The target is the molybdopterin synthase sulfur carrier subunit from unclassified Chloroflexota.

Target sequence: MSSKVTVKLFASFREIIGNGNLEFPLPENGSLTAGELLAQLVQKYTALGGPARTCRIMINRQYASSNSPLSPGDEVAFIPPVGGGSD

Starting nanobody, numbered sequentially along the chain: QVQLVESGGGLVQAGGSLRLSCAVSGRTDRIFYMGWFRQAPGKEREFVATILVLFGTTLYADSVKGRFTISRDTAKNMVFLQMNSLKIEDTALYYCAVLTGLRYPPKTSVAAYSYWGQGTQVTVSS

Predicted structure:
Amino acid sequence: MSSKVTVKLFASFREIIGNGNLEFPLPENGSLTAGELLAQLVQKYTALGGPARTCRIMINRQYASSNSPLSPGDEVAFIPPVGGGSD
Amino acid sequence: QVQLVESGGGLVQAGGSLRLSCAVSGRTDRIFYMGWFRQAPGKEREFVATILVLFGTTLYADSVKGRFTISRDTAKNMVFLQMNSLKIEDTALYYCAVLTGLRYPPKTSVAAYSYWGQGTQVTVSS
Repeated sequence: MSSKVTVKLFASFREIIGNGNLEFPLPENGSLTAGELLAQLVQKYTALGGPARTCRIMINRQYASSNSPLSPGDEVAFIPPVGGGSD
Repeated sequence: QVQLVESGGGLVQAGGSLRLSCAVSGRTDRIFYMGWFRQAPGKEREFVATILVLFGTTLYADSVKGRFTISRDTAKNMVFLQMNSLKIEDTALYYCAVLTGLRYPPKTSVAAYSYWGQGTQVTVSS
């Protein structure tokens, strides 16, 4: 019935939320972008605010942006930058 | 709660520019979008532009795309609308608004926005 996406959580996101993934419902009569989903997570888990500003967004293992729309069944990953590398 | 105060409206010649400001105060940590709407005489309030607070991502109505720019100053809790190449049809009362809930109405809908300013008048003359 309800549409949803799977959110994959890594590094500080996983540590703060306490889980490696979660299901996030999509609105039935509207759309949701990756950035909007992340903004709702930050509202619930305020410690995500810093990492969220610099994280990489992936949808179905392809690079995406905060404006990227989400579809039912999508796999969304928020990947914060990790130390020990160059950009 | 959230309080919004618009400023910067006025009379401007067609082809000219104007910059609107909106000071946002109160409980600002729950704001997802800050936007501008406008209402011409005899018309319903319509979407102009909005910005997603977390990423600074912008969205514009087709009628203003390429001419108007929404921006914000996070340090001062302000949102701006730079209006260039103004046309007579841009004449309207311009409202600043904030969206605090993402459940159902689209971010381009008046119904999605919880708090509103009182508006600032923009009048474009030929």

All structures and binding outcomes described here are predictions from a computed model of the interface, not measurements.

The first mutant carries p.Tyr33Asn in CDR1, where the binder's tyrosine hydrogen bonds to Glu36 on a target helix and rests against it. Binding to the target drops in the model, and the starting design remains the baseline. The mutant cannot be placed reliably on the target, so its contacts are unknown. Asparagine is probably too short to reproduce the tyrosine's hydrogen bond and packing.

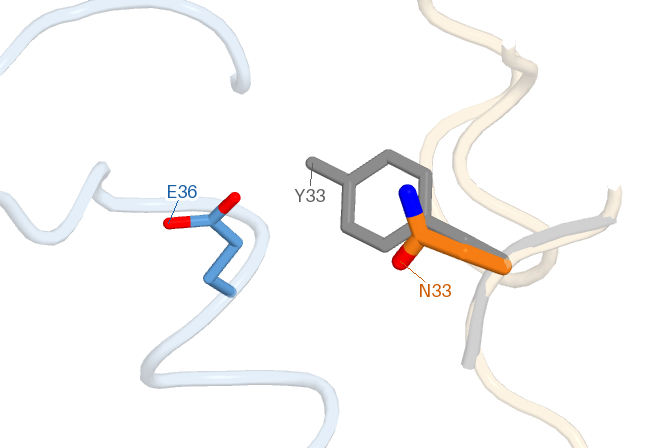
Close-up of p.Tyr33Asn laid onto the earlier design's pose, with the old side chain in gray, the new one in orange and target Glu36 in blue. Dashes in these pictures mark polar contacts in a single prediction; a bond that most other predictions lack is treated as absent in the text.

The substitution p.Phe32Arg replaces the neighboring CDR1 ring, which lies against target Ala39, Gln40 and Gln43. With it in place, the nanobody is predicted to bind more loosely than the baseline. No dependable geometry emerges for the complex. A long, charged side chain may be poorly suited to this uncharged stretch of helix, and phenylalanine is kept.

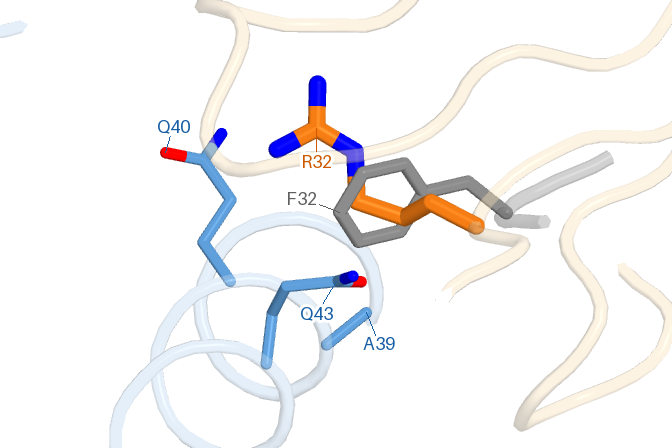
The p.Phe32Arg substitution beside target Ala39, Gln40 and Gln43.

In CDR2, p.Thr57Asp alters a threonine that hydrogen bonds to Ser66 and touches Asn67, both in a target loop. Against the target, this mutant is predicted to perform better than the baseline. Aspartate preserves both interactions and also packs against Ser66. A charged carboxylate may accept a stronger hydrogen bond than the threonine hydroxyl does. Asp57 is carried forward.

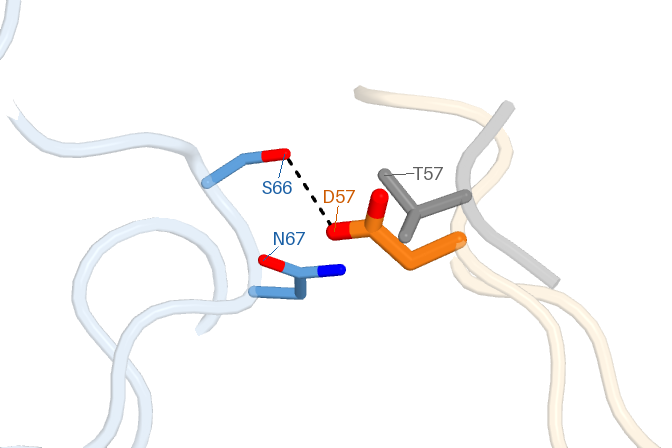
The p.Thr57Asp substitution with target Ser66 and Asn67.

The next mutant, p.Phe55Ile, removes a CDR2 ring that contacts target Gly35, Leu38, Ile57 and Ser66. Predicted binding is essentially unchanged, and the baseline stands. Isoleucine keeps these contacts except that with target Ile57. Meanwhile, binder Leu54 reaches target Val42, and binder Asp57 stops packing against target Ser66. The site appears to accept a nonpolar side chain without requiring an aromatic one.

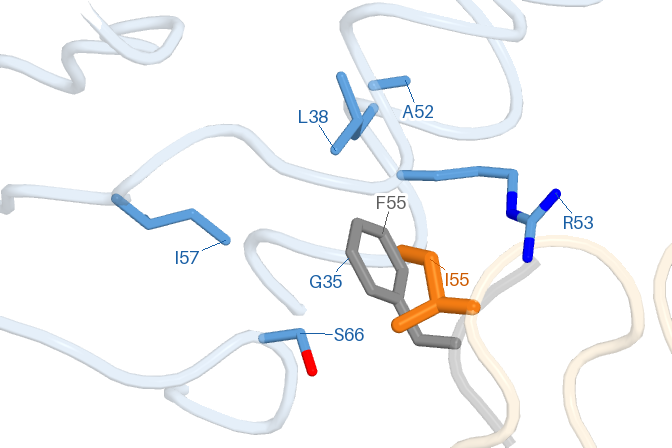
The p.Phe55Ile substitution among target Gly35, Leu38, Ala52, Arg53, Ile57 and Ser66.

The double mutant p.Phe32His + p.Phe55Asn changes both the ring on target Ala39, Gln40 and Gln43 and the ring on target Gly35, Leu38, Ile57 and Ser66. Modelled binding falls sharply, and neither substitution is kept. The arrangement of the complex is uncertain. Making two hydrophobic contact residues polar at once plausibly removes much of the incentive to bury this surface, but their separate effects cannot be resolved.

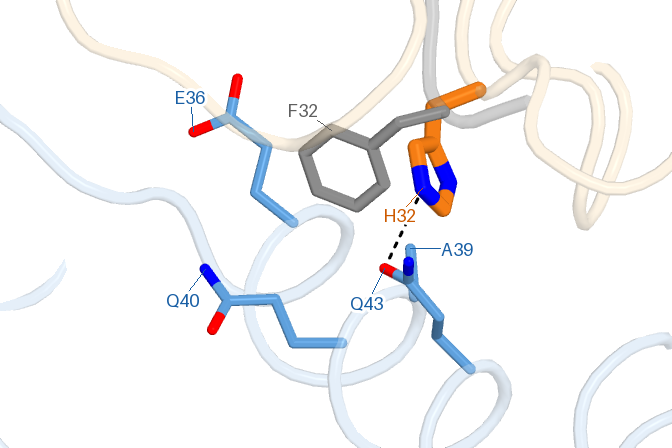
The p.Phe32His substitution near target Glu36, Ala39, Gln40 and Gln43.

With p.Leu54Lys, a charge replaces the CDR2 leucine that sits against target Leu38 and Ala39. The resulting nanobody is expected to bind far more loosely, so leucine stays. The model offers no trustworthy placement for the mutant. A likely explanation is that the lysine amine would have to shed water against a nonpolar patch that offers little in return.

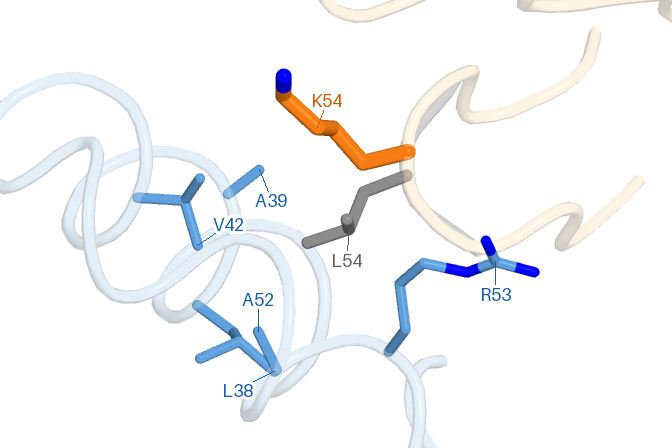
The p.Leu54Lys substitution with target Leu38, Ala39, Val42, Ala52 and Arg53.

The mutant p.Ile31Glu concerns a CDR1 residue that has no persistent contact with the target. It performs far worse than the baseline in the prediction and is set aside. Its binding mode is unresolved, and the known contacts do not explain the loss. Isoleucine might support the loop conformation that presents binder Phe32 and Tyr33, although this is conjecture.

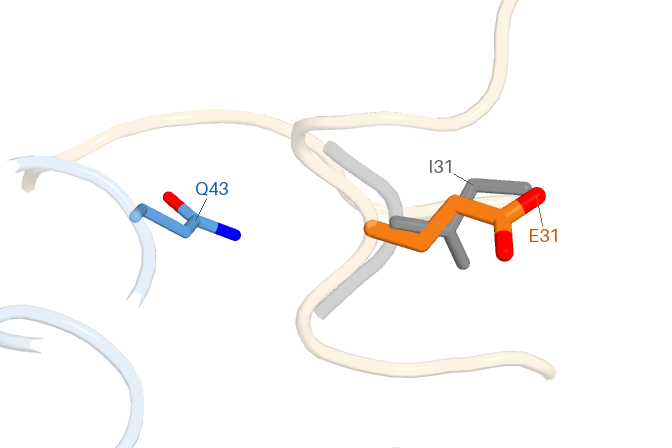
The p.Ile31Glu mutant laid onto the earlier design's pose, with target Gln43.

The substitution p.Asp57Asn puts an amide in place of the carboxylate that hydrogen bonds to target Ser66 and packs against Ser66 and Asn67. Predicted binding weakens relative to the baseline, and aspartate is retained. Yet asparagine hydrogen bonds to target Ser66, including its backbone, and to Asn67, against which it still packs. Binder Leu54 also gains contact with target Arg53. These contacts do not account for the decline. Since the two side chains are similar in shape, the negative charge may matter more here than additional neutral hydrogen bonds.

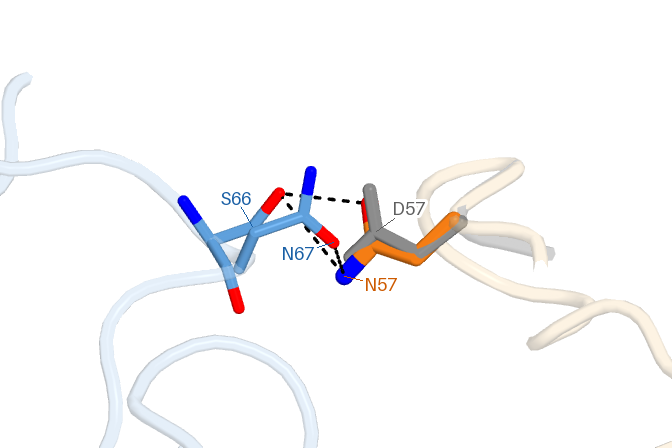
The p.Asp57Asn substitution beside target Ser66 and Asn67.

Back in CDR1, p.Tyr33His exchanges the tyrosine that packs against and hydrogen bonds to target Glu36 for a smaller ring. Binding drops steeply according to the model, and the substitution is discarded. No contacts can be assigned with confidence. Histidine can donate a hydrogen bond, but probably not from the distance that the tyrosine hydroxyl reaches.

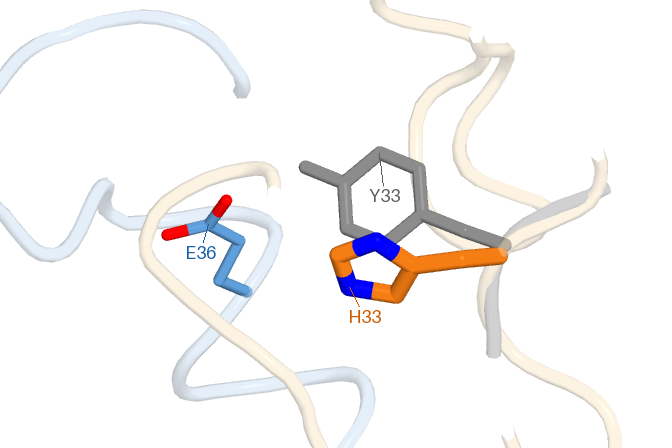
The p.Tyr33His mutant superimposed on the earlier design's pose, with target Glu36.

The mutant p.Tyr33Trp replaces the same partner of target Glu36 with a larger ring system. This nanobody is predicted to bind much more loosely than the baseline, and its position on the target is ill defined. Taken with asparagine and histidine, the result suggests that neither polarity nor aromaticity is enough. The site seems to need the shape of tyrosine, with a hydroxyl at the tip of the ring, and Tyr33 remains.

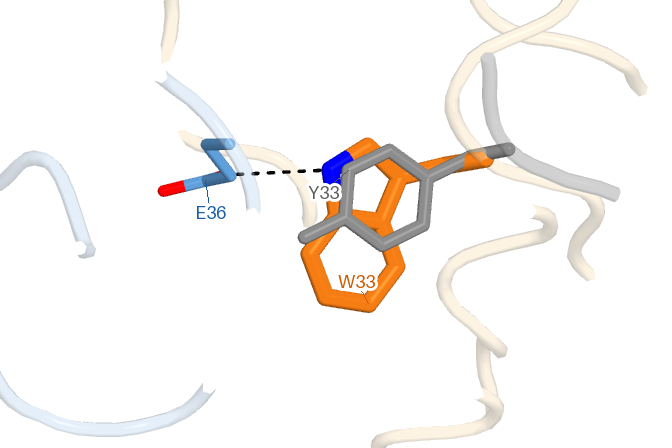
The p.Tyr33Trp substitution next to target Glu36.

In p.Phe32Asn, a small amide replaces the ring lying along target Ala39, Gln40 and Gln43. The mutant performs on par with the baseline in the model and is not carried forward. Asparagine gives up the packing but hydrogen bonds to target Gln43, while binder Leu54 picks up target Arg53. These gains may offset the lost ring, which would mean that position 32 accommodates a compact, neutral polar residue more readily than arginine.

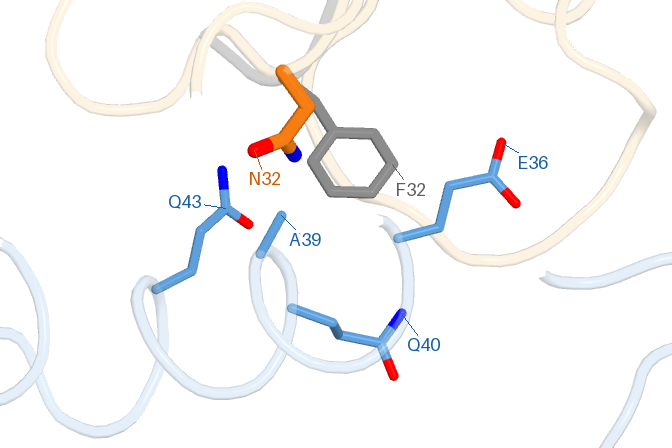
The p.Phe32Asn substitution with target Glu36, Ala39, Gln40 and Gln43.

The substitution p.Phe55Leu revisits the CDR2 ring that touches target Gly35, Leu38, Ile57 and Ser66. Predicted binding improves, and this mutant becomes the baseline. Leucine itself contacts only target Gly35 and Leu38, but binder Leu54 now extends to target Val42 and Arg53, and binder Tyr104 meets target Asn29. The smaller side chain may let its neighbors settle closer. Because isoleucine brings no comparable benefit, the position of the branch probably matters as well as size.

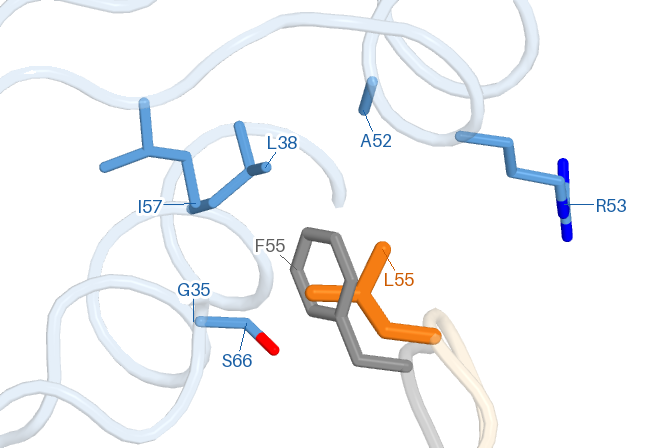
The p.Phe55Leu substitution among target Gly35, Leu38, Ala52, Arg53, Ile57 and Ser66.

The mutant p.Phe32Leu + p.Tyr104Gly alters the CDR1 ring on target Ala39, Gln40 and Gln43 together with the CDR3 tyrosine on target Asn29. With both in place, the nanobody is predicted to bind more tightly, and the pair enters the baseline. Leu32 keeps the same helical contacts, whereas Gly104 only grazes target Asn29. Leucine may fit the helix better, or glycine may relax CDR3, but neither substitution is examined alone and neither can claim the gain.

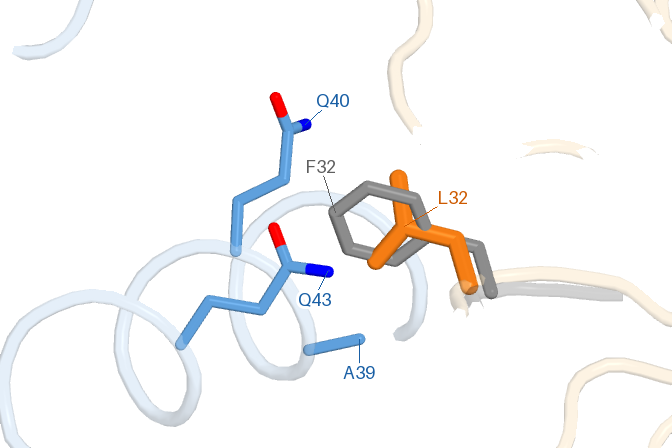
The p.Phe32Leu substitution against target Ala39, Gln40 and Gln43.

Further along CDR3, p.Lys107His replaces the lysine that forms a salt bridge with target Glu36. In the prediction, this mutant fares far worse than the baseline, so lysine is kept. Histidine makes a hydrogen bond to Glu36 instead. Binder Leu102 gains contact with target Gln40, and binder Leu55 loses target Gly35. Histidine is shorter and mostly uncharged at neutral pH, so the loss of charge pairing is the likeliest cause.

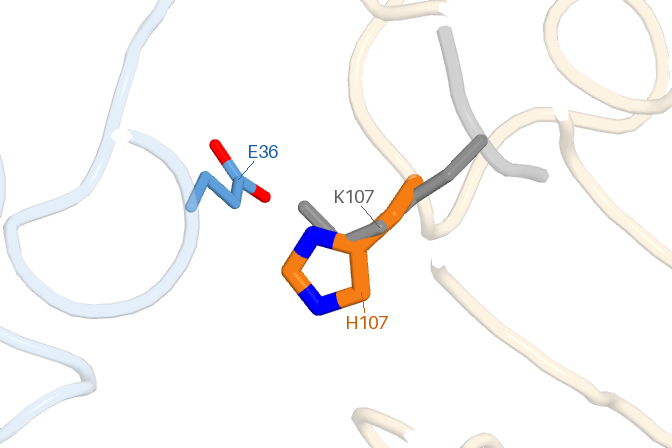
The p.Lys107His substitution with target Glu36.

The mutant p.Leu54Arg changes a leucine that by now packs against target Leu38, Ala39, Val42 and Arg53. Computed binding is greatly weakened, and the baseline is unaltered. No reliable complex is obtained. As with lysine, a positive charge is probably costly to bury on this largely hydrophobic surface, and target Arg53 may add repulsion.

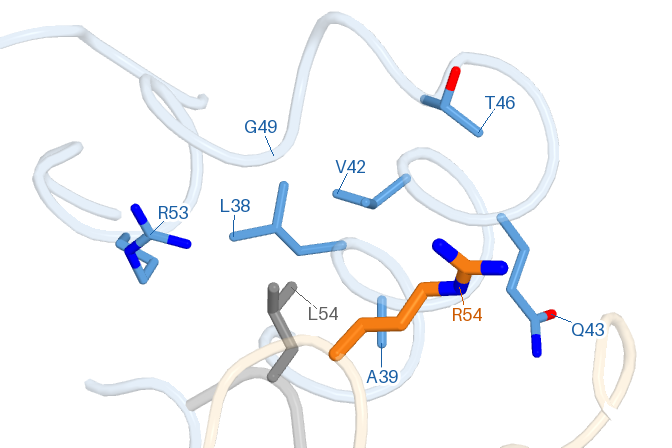
The p.Leu54Arg substitution among target Leu38, Ala39, Val42, Gln43, Thr46, Gly49 and Arg53.

Two CDR2 positions change in p.Leu52Phe + p.Asp57Arg: the leucine rests on target Gly35, and the aspartate hydrogen bonds to target Ser66 and touches Asn67. Modelled binding drops markedly, and neither is retained. Phe52 spreads over target Gly35, Glu36 and Ala39, while Arg57 keeps a hydrogen bond to target Ser66 but leaves Asn67. Binder Leu32 loses target Gln40, and binder Leu55 loses target Gly35. The ring may wedge its neighbors away, and reversing the charge at position 57 may also be unfavorable, but the two effects cannot be separated.

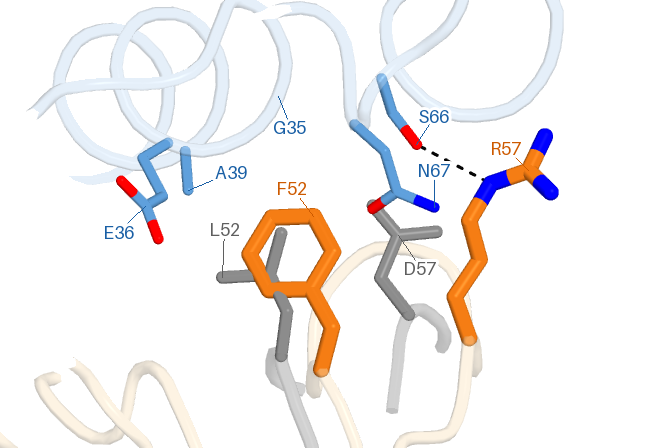
The p.Leu52Phe + p.Asp57Arg substitutions with target Gly35, Glu36, Ala39, Ser66 and Asn67.

The substitution p.Gly101Asn adds a side chain at a CDR3 position with no lasting target contact. The nanobody is then expected to bind more tightly, and Asn101 joins the baseline. The asparagine makes no stable contact either, but other binder residues do: Arg30 packs against target Gln43, Thr100 forms a backbone hydrogen bond to that same glutamine, and Leu102 packs against target Gln40. The effect appears indirect, perhaps because replacing a flexible glycine favors a loop shape that suits the helix.

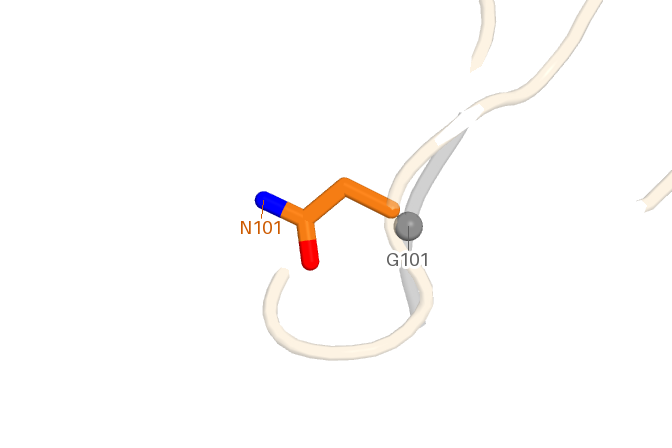
The p.Gly101Asn substitution, with no target residue near enough to be drawn.

In CDR1, p.Arg30Lys exchanges an arginine that lies against target Gln43 and makes a backbone hydrogen bond to it. The mutant is predicted to perform about as well as the baseline, which keeps its arginine. Lysine preserves the hydrogen bond but not the packing. This suggests that the side-chain contact contributes little, while the backbone interaction is available to either residue.

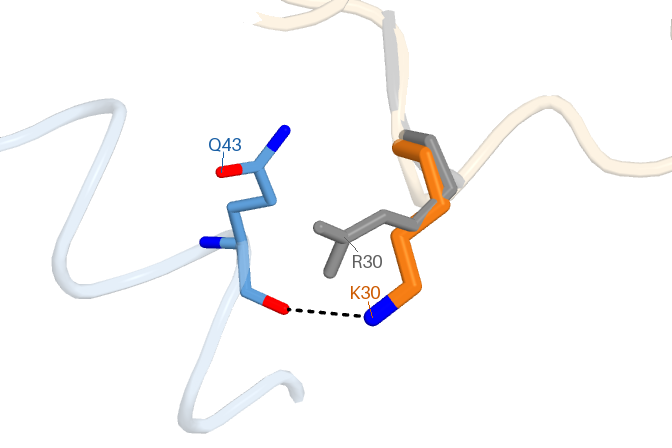
The p.Arg30Lys substitution beside target Gln43.

The mutant p.Leu55Gly removes a CDR2 side chain that, in the current baseline, rests against target Gly35. Predicted binding is weakened, and leucine stays. Glycine has no consistent contact with the target. Binder Leu54 trades target Val42 for Ala52, and binder Leu32 loses target Gln40. Some nonpolar bulk at position 55 thus seems useful both for covering the helix and for holding the surrounding residues in register.

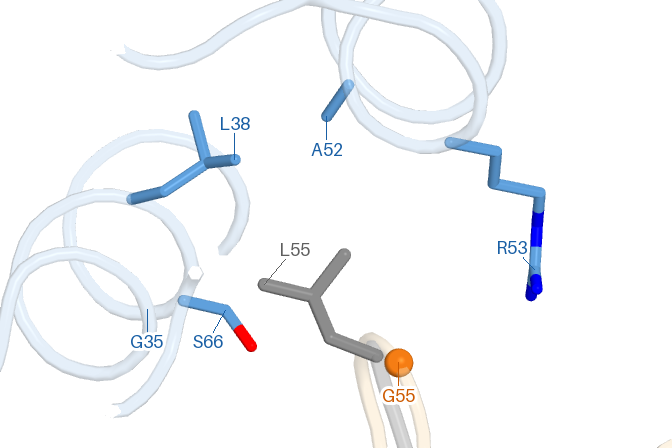
The p.Leu55Gly substitution with target Gly35, Leu38, Ala52, Arg53 and Ser66.

The best design overall is p.Phe32Leu + p.Phe55Leu + p.Thr57Asp + p.Gly101Asn + p.Tyr104Gly. It is predicted to bind far better than the starting nanobody, and its interface is modelled with confidence.

Final sequence: QVQLVESGGGLVQAGGSLRLSCAVSGRTDRILYMGWFRQAPGKEREFVATILVLLGDTLYADSVKGRFTISRDTAKNMVFLQMNSLKIEDTALYYCAVLTNLRGPPKTSVAAYSYWGQGTQVTVSS

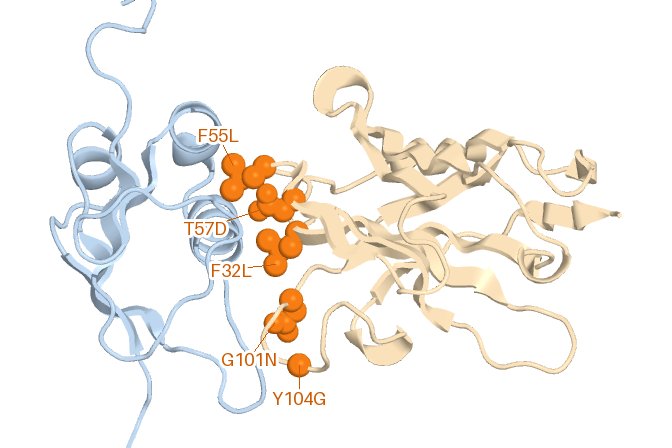
The whole final complex, with the target in pale blue, the binder in pale orange and the side chains that differ from the start as orange spheres.

The predictions favor a binder that covers the target helix from Gly35 to Gln43 and reaches the loop at Ser66. Target Glu36 is the main polar anchor. It is best served by binder Tyr33, for which asparagine, histidine and tryptophan are poor replacements, and by a salt bridge from Lys107, with Leu102 packed alongside. The nonpolar surface formed by target Gly35, Leu38, Ala39 and Val42 suits leucines at binder positions 52, 54 and 55. Opposite target Ser66, aspartate at binder position 57 is preferred to threonine or asparagine. Around target Gln43, the favored design combines Leu32, introduced together with Gly104, and backbone hydrogen bonds from binder residues 30 and 100, with Asn101 apparently helping indirectly.

The same predictions argue against positive charge at binder position 54, arginine at 32, glutamate at 31, loss of the salt bridge from 107 and removal of the side chain at 55. They also disfavor making positions 32 and 55 polar together, and pairing phenylalanine at 52 with arginine at 57. On this surface, matching charge and side-chain shape appears to do more for modelled binding than simply adding contacts.